# Point mutants of a minibinder modelled against a SpoIIAA-like protein

The starting design was a helical minibinder of 93 residues, with its first helix lying across a largely hydrophobic face of the target, a SpoIIAA-like protein from Litorimonas. All structures were computed, and every binding outcome rests on the evaluation of those predicted interfaces rather than on measurement.

Target sequence: MIKTHNMELDVKDGIAYIGIGGRLTETEMSTALDWLGVQTDEHAQFNLCVTMHKLNMPSLGAAKEELSRLDEVFEMLKSVPKAAVISESQFIRAAAAIEGALIPNLKIKAYETKDRAKAIMWLKAG

Starting design: MAKKGKKLNEEEIAEAVILLFPSLYYAANTKGGEEPIDKMLEFIVKDMGFDLDDAFDVIDEVAKEKGKLSPSTKKAIKIVKKRYKIVLKRLNQ

The two are predicted to dock like this:
Amino acid sequence: MIKTHNMELDVKDGIAYIGIGGRLTETEMSTALDWLGVQTDEHAQFNLCVTMHKLNMPSLGAAKEELSRLDEVFEMLKSVPKAAVISESQFIRAAAAIEGALIPNLKIKAYETKDRAKAIMWLKAG
Amino acid sequence: MAKKGKKLNEEEIAEAVILLFPSLYYAANTKGGEEPIDKMLEFIVKDMGFDLDDAFDVIDEVAKEKGKLSPSTKKAIKIVKKRYKIVLKRLNQ
């Protein structure tokens, strides 16, 4: 488990959990991407659960860091058959409804915070 | 044009880039991936009513920084932006 000011990273039962509890920085995104690389090296496959808590508004710096490492993200996603995003953003939840057609070997679903247990059940089901 | 989409705030721009662009990147690098890209963009613009201009402006600014983005990422950005313009024209007919 890794904890930073705005982020928690943990792995349990084949699920990599990323909890964002504040304004995610560029450095914190770099740490998360490095950590995910380790999970890819240590596990043939794992599922992903990203939680964005109230006040966890990622910075544009964090978004730019991810953009600069999209090759790494793309390679890591080959090890991830399922990803759940827990967010109060209606935009993110609606986009997830159609995202399944974009990556045939990756399923992405979004959930409201109150449905976290459903998200984890779905991640464990396969 | 009388139709206006809802503008994304800075938080929504960052969320959109972090969550959606890996999937759009994947489709842009996949044969036949334009149709899934169009469907996602059409849903966001038509059914949800959001305006993605500011998000693409941020992505463009990062793409213009020398050495910041890989060639494959720059290519994917160009493809997705092209599809966005096509989707907007289609929806305005």
């Amino acid at each position: 488990m890794i904890k930073t000011h705005n982020m928690e990273l943990d792995v349990k039962d084949g699920i990599a959990y990323i909890g964002i509890g504040g304004r995610l920085t560029e450095t914190e995104m770099s740490t998360a991407l490095d950590w995910l690389g380790v999970q890819t090296d240590e596990h043939a496959q794992f599922n992903l659960c990203v939680t964005m808590h109230k006040l966890n508004m990622p910075s544009l710096g964090a978004a730019k860091e991810e953009l600069s490492r999209l090759d790494e993200v793309f390679e890591m996603l080959k090890s991830v058959p399922k990803a759940a995003v827990i967010s109060e953003s209606q935009f993110i939840r609606a986009a997830a409804a159609i995202e399944g057609a974009l990556i045939p070997n990756l399923k992405i679903k979004a959930y409201e915070t109150k449905d976290r247990a459903k998200a984890i059940m779905w991640l464990k089901a396969g | 044009m009388a139709k206006k989409g809802k503008k994304l705030n800075e938080e929504e721009i960052a969320e959109a880039v972090i969550l959606l662009f890996p999937s759009l990147y994947y489709a842009a690098n996949t044969k036949g991936g334009e149709e899934p890209i169009d469907k996602m963009l059409e849903f966001i613009v038509k059914d949800m009513g959001f305006d993605l201009d500011d998000a693409f402006d941020v992505i463009d600014e990062v793409a213009k920084e020398k050495g910041k983005l890989s060639p494959s990422t720059k290519k994917a950005i160009k493809i997705v932006k092209k599809r966005y313009k096509i989707v907007l024209k289609r929806l305005n007919q």

Binder helix 1 ran from a salt bridge with target Arg23, past Pro58 and Leu60, to Leu67, Leu70 and Phe74. Helix 2 covered the target segment from Phe91 to Leu102, while helix 3 and the following loop flanked target Lys64, Leu67 and Ser68. Each mutant was made from, and compared with, the template, meaning the best design at that point.

## 1. Glu10Phe

Glu10, in binder helix 1, formed a salt bridge with target Arg23 and rested against target Leu60. Predicted affinity was essentially unchanged by the mutation, and the template was retained. Phenylalanine kept the Leu60 contact, although binder Ile13 lost its own. Hydrophobic contact may have compensated for the missing ion pair.

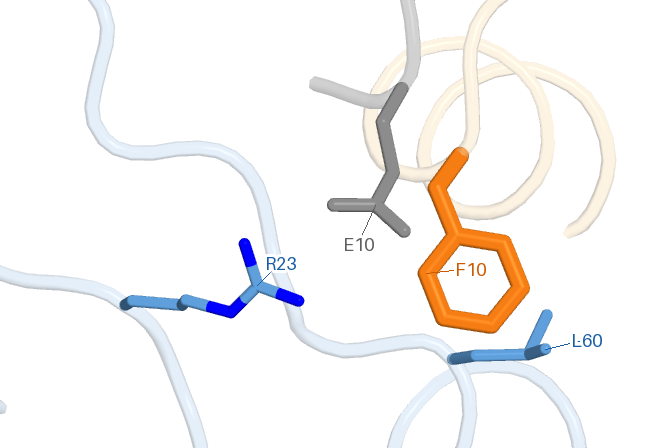
Glu10Phe beside target Arg23 and Leu60, with the old side chain in gray, the new one in orange and target residues in blue. These views use one predicted model apiece and draw its polar contacts as dashes; the text follows the consensus of the predictions, so the two can differ.

## 2. Ser70Asn

Binder Ser70, in the loop after helix 3, only grazed target Asp71. With asparagine there, the modelled interface held steady, so serine stayed. The longer side chain formed a hydrogen bond to Asp71, but such a bond at the rim probably gained little over the bonds to water that it replaced.

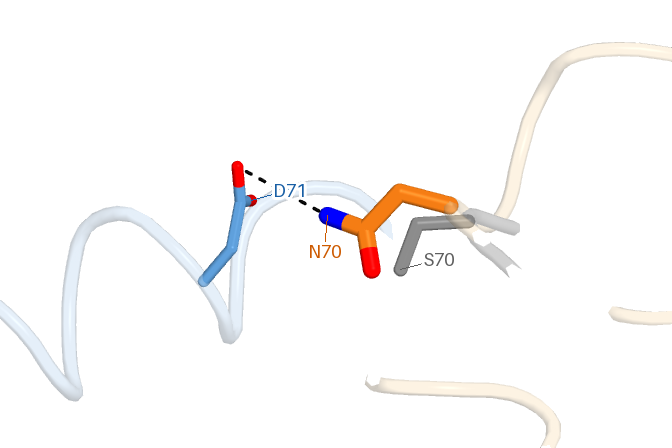
Ser70Asn and target Asp71.

## 3. Ile44Tyr

Ile44, in binder helix 2, had no consistent contact with the target. The modelled interface improved, and this mutant became the template. Tyrosine reached target Ala95, and binder Lys39 came against target Leu102, while binder Leu20, Pro22 and Ser23 gave up contacts with target Ala95, Val73 and Leu102, respectively. The larger ring plausibly covered nonpolar surface that isoleucine was too short to reach.

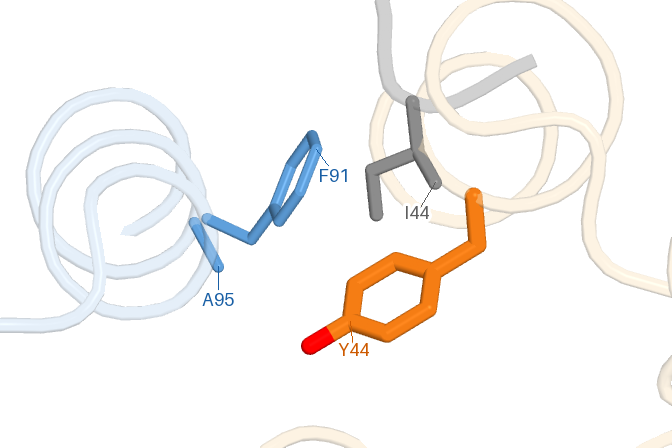
Ile44Tyr with target Phe91 and Ala95.

## 4. Leu69Ile

The binder loop residue Leu69 lay against target Leu67 and Ser68. Its isomer made no appreciable difference to predicted affinity and was not adopted. Isoleucine only brushed those residues, while binder Thr73 picked up target Leu70. The small loss and gain may have cancelled.

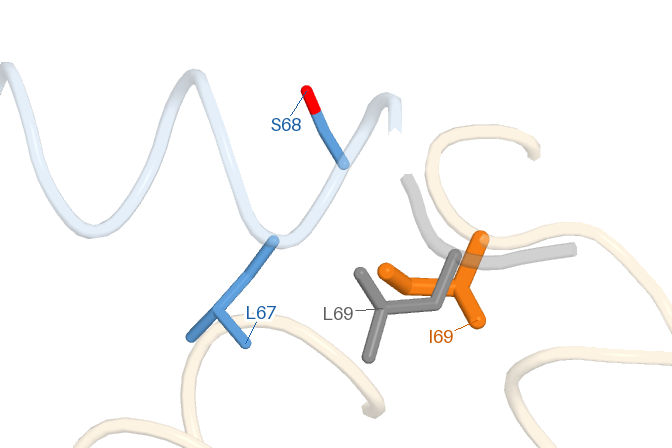
Leu69Ile next to target Leu67 and Ser68.

## 5. Leu20Ala

In the current template, Leu20 of binder helix 1 made only marginal contact with target Glu99. Truncation left the modelled interface about as good as before, and leucine was kept. Alanine was similarly peripheral to Glu99, suggesting that this side chain contributed little across the interface.

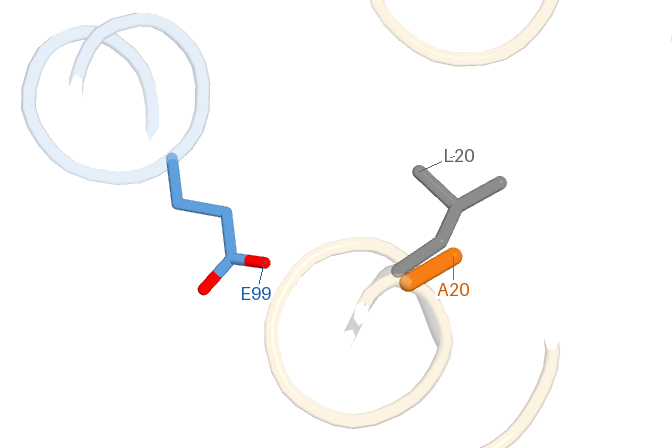
Leu20Ala near target Glu99.

## 6. Lys39Asn

Lys39, in binder helix 2, leaned on target Leu102. Predicted affinity decreased, and the mutant was discarded. Asparagine made no stable target contact, although binder Pro36, Met40 and Thr73 gained contacts with target Leu102, Ile98 and Leu70, respectively. Lysine's long aliphatic stem probably covered the leucine in a way that a short polar side chain could not.

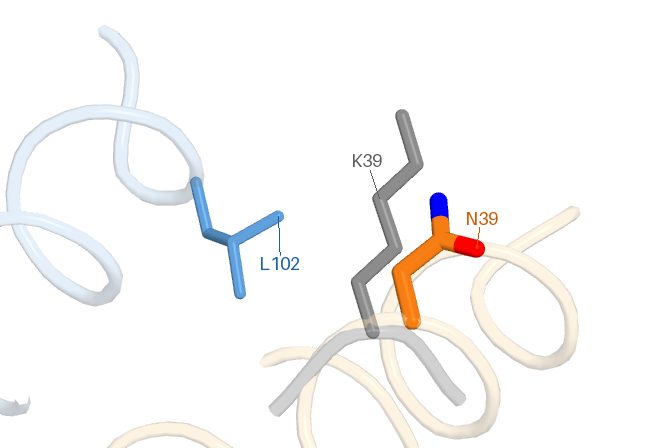
Lys39Asn and target Leu102.

## 7. Ala14Phe

Ala14, in binder helix 1, nestled against target Pro58, Ser59 and Leu60. The modelled interface deteriorated with phenylalanine, so alanine remained. The ring touched target Met57 and Leu60 instead, and binder Glu10 and Glu11 both lost their salt bridges to target Arg23. New contacts from binder Glu15 and Met40 did not make up the difference. The site probably lacked room for a larger residue, which displaced this end of the helix.

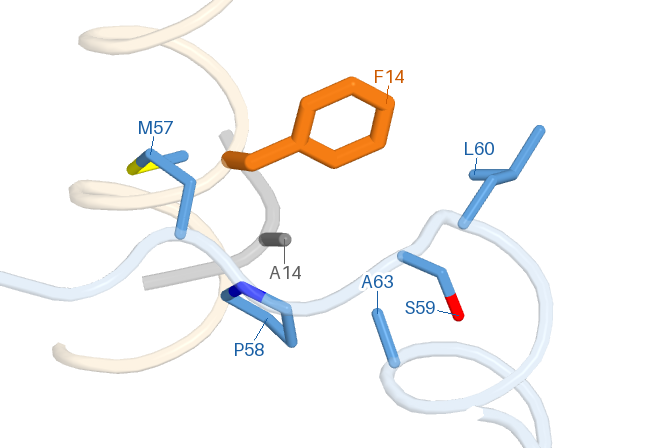
Ala14Phe among target Met57, Pro58, Ser59, Leu60 and Ala63.

## 8. Lys68Leu

Binder Lys68, in the loop after helix 3, contacted target Ser68. Leucine decreased predicted affinity and was rejected. It only skimmed the serine, and binder Leu69 and Lys39 lost their contacts with target Ser68 and Leu102, respectively. Loosening of the loop may have contributed, but gains elsewhere, including a hydrogen bond from binder Tyr25 to target Asp71, left the cause uncertain.

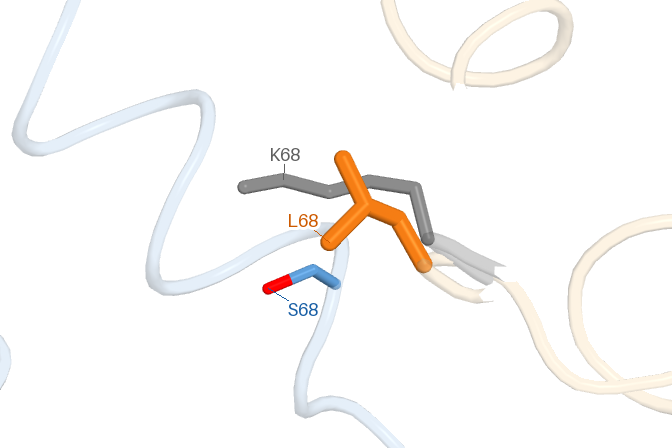
Lys68Leu beside target Ser68.

## 9. Ala14Asn

This mutant revisited binder Ala14, which sat against target Pro58, Ser59 and Leu60. The result was a decrease in predicted affinity, and the template was unchanged. Asparagine retained only a faint contact with target Met57. Binder Glu10 lost target Arg23 and Leu60, and binder Ile18 lost target Glu66, although a salt bridge appeared between binder Glu65 and target Lys64. Since both an aromatic and a polar replacement were unfavorable, size was the likely common problem.

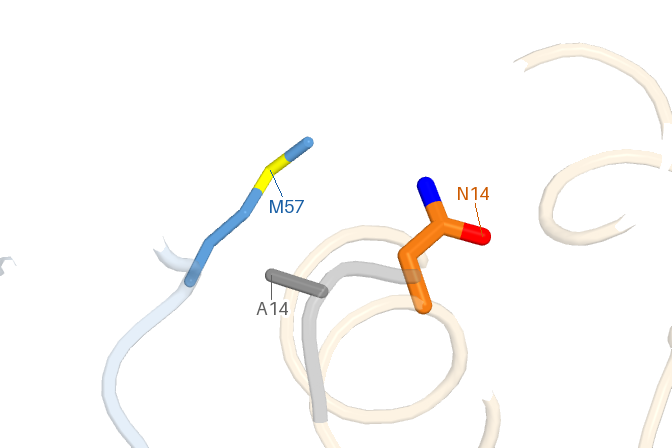
Ala14Asn near target Met57, with the old binder superimposed on the new pose.

## 10. Phe21Leu

Phe21, midway along binder helix 1, lay against target Leu67 and Leu70. Predicted affinity increased greatly, and the mutation was carried forward with Ile44Tyr. Leucine contacted target Glu66 and Leu70. Binder Pro22 shifted from target Leu70 to Glu99 and Leu102, and binder Leu24 reached Leu70, while the hydrogen bond from binder Ser23 to target Glu99 disappeared. The smaller, still hydrophobic side chain probably let the helix seat more favorably, to the benefit of its neighbors.

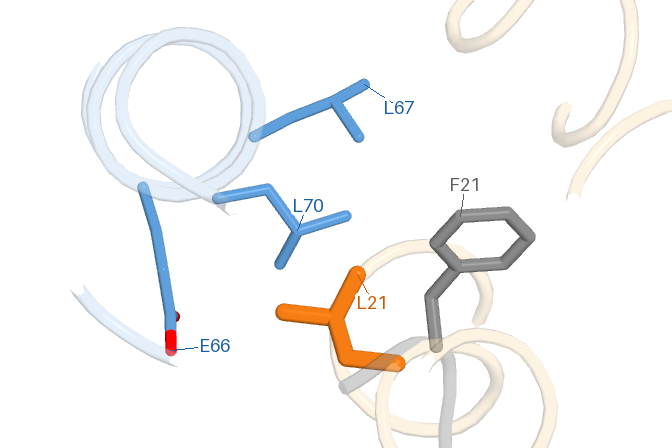
Phe21Leu with target Glu66, Leu67 and Leu70.

## 11. Ile37Lys

Ile37, in binder helix 2, was at the fringe of target Leu102. With lysine in its place the modelled interface deteriorated, so isoleucine was kept. Lysine was equally marginal; binder Pro36 lost target Leu102 and binder Tyr25 gained target Pro104. These contacts did not readily explain the result, though a charge may have disturbed the binder's own hydrophobic packing.

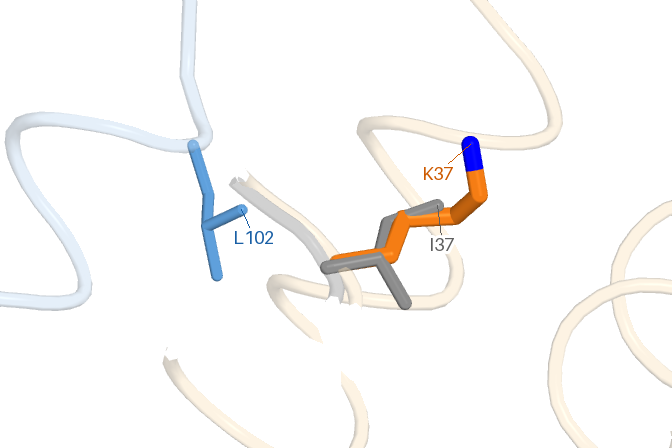
Ile37Lys near target Leu102.

## 12. Tyr26His

Tyr26, late in binder helix 1, rested on target Leu102. The mutant matched the template in predicted affinity and did not replace it. Histidine preserved the contact and added a hydrogen bond to the Leu102 backbone, while binder Phe43 lost target Ala94. Either ring apparently sufficed to cover the leucine.

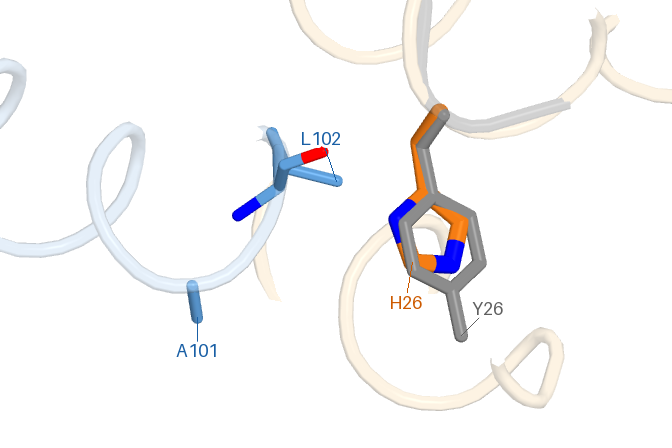
Tyr26His beside target Ala101 and Leu102.

## 13. Leu19Tyr

Leu19, in binder helix 1, had only a glancing contact with target Glu99. No clear change in the modelled interface followed, and leucine stayed. Tyrosine reached target Ala95, as it had from binder position 44, but without a comparable benefit. Possibly little remained to be gained in that area.

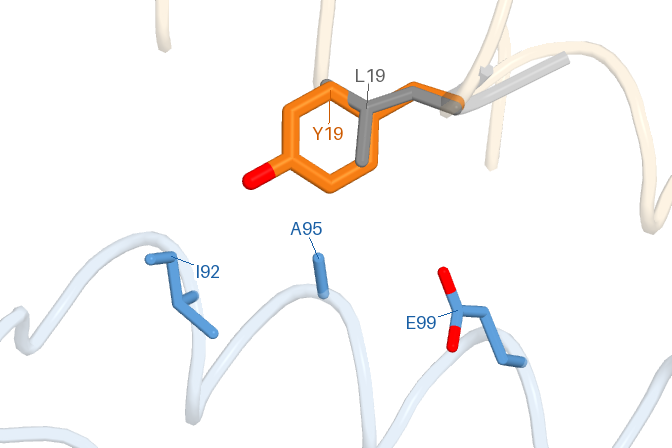
Leu19Tyr with target Ile92, Ala95 and Glu99.

## 14. Glu15Arg

Glu15 of binder helix 1 lay alongside target Met57. Reversing its charge left predicted affinity about level, and the template was retained. Arginine kept Met57 and extended to target Phe91, while binder Phe43 lost target Ala94. Neither side chain formed a salt bridge with the target, which may explain the indifference to charge.

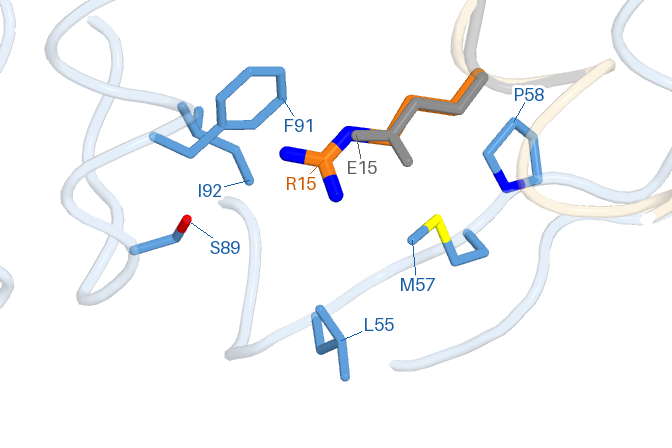
Glu15Arg among target Leu55, Met57, Pro58, Ser89, Phe91 and Ile92.

## 15. Val17Phe

Val17, in binder helix 1, fitted against target Ala63 and Leu67. The modelled interface deteriorated sharply, and the mutant was dropped. Phenylalanine touched the same residues, but binder Ile18 lost target Ala63 and binder Val58 lost target Leu60. The ring probably acted as a wedge, holding the surrounding binder surface away from the target helix.

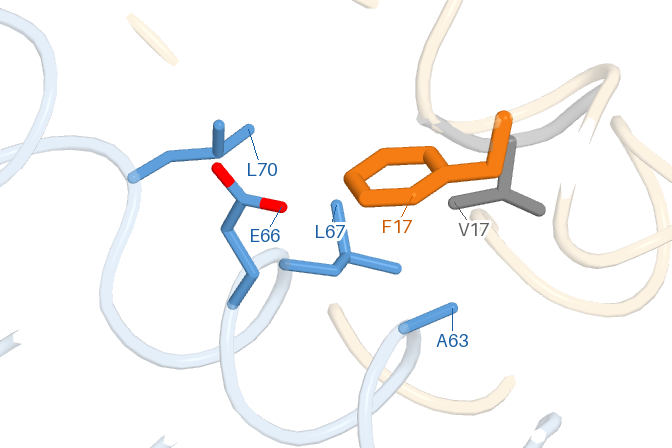
Val17Phe with target Ala63, Glu66, Leu67 and Leu70.

## 16. Leu69Ile

This mutation was repeated in the template carrying Phe21Leu, where binder Leu69 only skirted target Leu67, Ser68, Leu70 and Asp71. Again, predicted affinity scarcely moved, and leucine was kept. Isoleucine remained loosely associated with Leu67 and Asp71, and binder Ile18 lost target Pro58. Side-chain branching appeared to matter little at this edge.

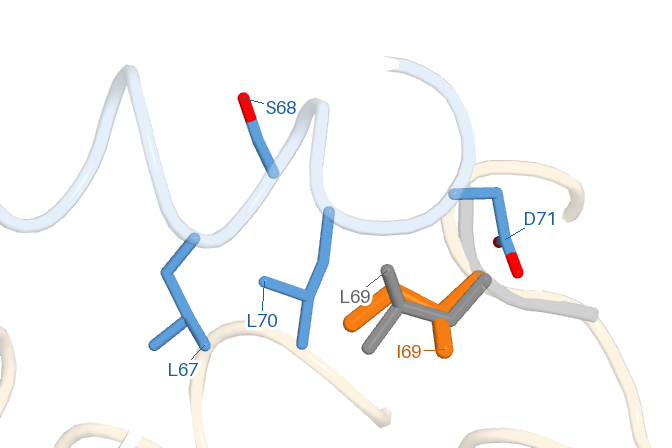
Leu69Ile near target Leu67, Ser68, Leu70 and Asp71.

## 17. Lys68Tyr

Binder Lys68 now made only slight contact with target Ser68 and Asp71. Tyrosine neither improved nor worsened the modelled interface and was not carried forward. It was just as peripheral, while binder Lys66 gained target Ser68. A positive charge thus seemed dispensable here. The contrast with leucine could have reflected either the side chain or the different template.

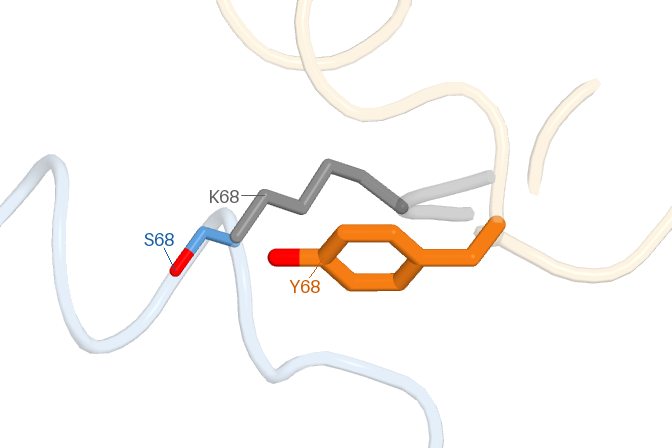
Lys68Tyr beside target Ser68.

## 18. Leu24Phe

Leu24, in binder helix 1, contacted target Leu70. Predicted affinity increased, making this mutant the new template. Phenylalanine kept Leu70, and binder Leu19, Tyr44 and Phe50 all gained contact with target Phe91. Binder Glu15, Ala28 and Pro36 lost target Met57, Phe74 and Leu102, respectively. The ring may have adjusted how the helices sat, allowing a hydrophobic cluster to close around Phe91.

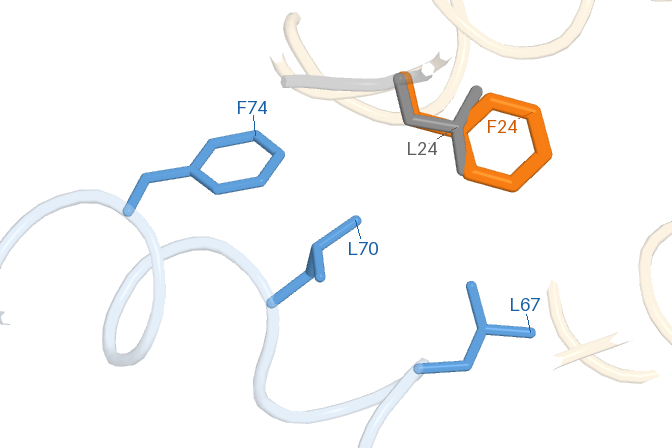
Leu24Phe with target Leu67, Leu70 and Phe74.

## The final design

The best design was Phe21Leu+Leu24Phe+Ile44Tyr. Its predicted affinity was far higher than that of the starting design, and its interface was modelled with confidence.

Final sequence: MAKKGKKLNEEEIAEAVILLLPSFYYAANTKGGEEPIDKMLEFYVKDMGFDLDDAFDVIDEVAKEKGKLSPSTKKAIKIVKKRYKIVLKRLNQ

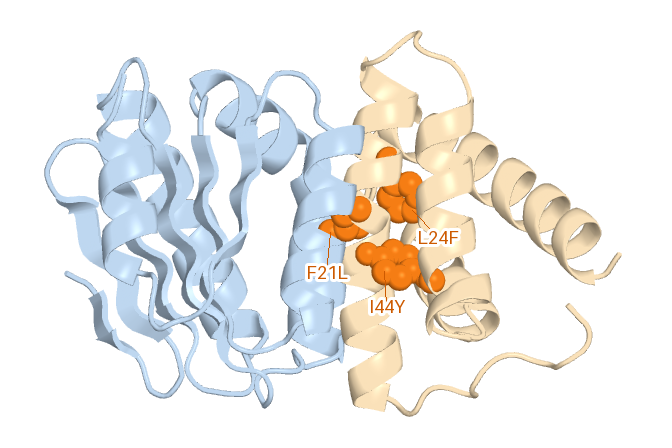
The whole final complex, with the target in pale blue, the binder in pale orange and side chains that differ from the start as orange spheres.

## What the predictions favor

The predictions favored a hydrophobic helix closely fitted to the target, with side-chain size graded along its length. Binder position 14 was best as alanine against target Pro58 and Leu60, and position 17 as a compact valine against target Ala63. Leucine was preferred to phenylalanine at binder position 21, facing target Glu66, Leu67 and Leu70, whereas position 24 benefited from phenylalanine beside Leu70.

A second nonpolar patch centered on target Phe91, surrounded by binder Leu19, Phe43, Tyr44, Met48 and Phe50; tyrosine was favored over isoleucine at 44. Target Leu102 was covered by binder Pro22, Met40 and a ring at position 26. At the rim, binder Glu10 and Glu11 paired with target Arg23, Glu61 with target Lys64, and Ser70 and Thr73 with target Asp71, although mutants that added a hydrogen bond through the new side chain brought no predicted gain.

The models argued most strongly against an aromatic ring at binder position 17. They also disfavored enlarging Ala14, replacing Ile37 with lysine, shortening Lys39 to asparagine and placing leucine at position 68.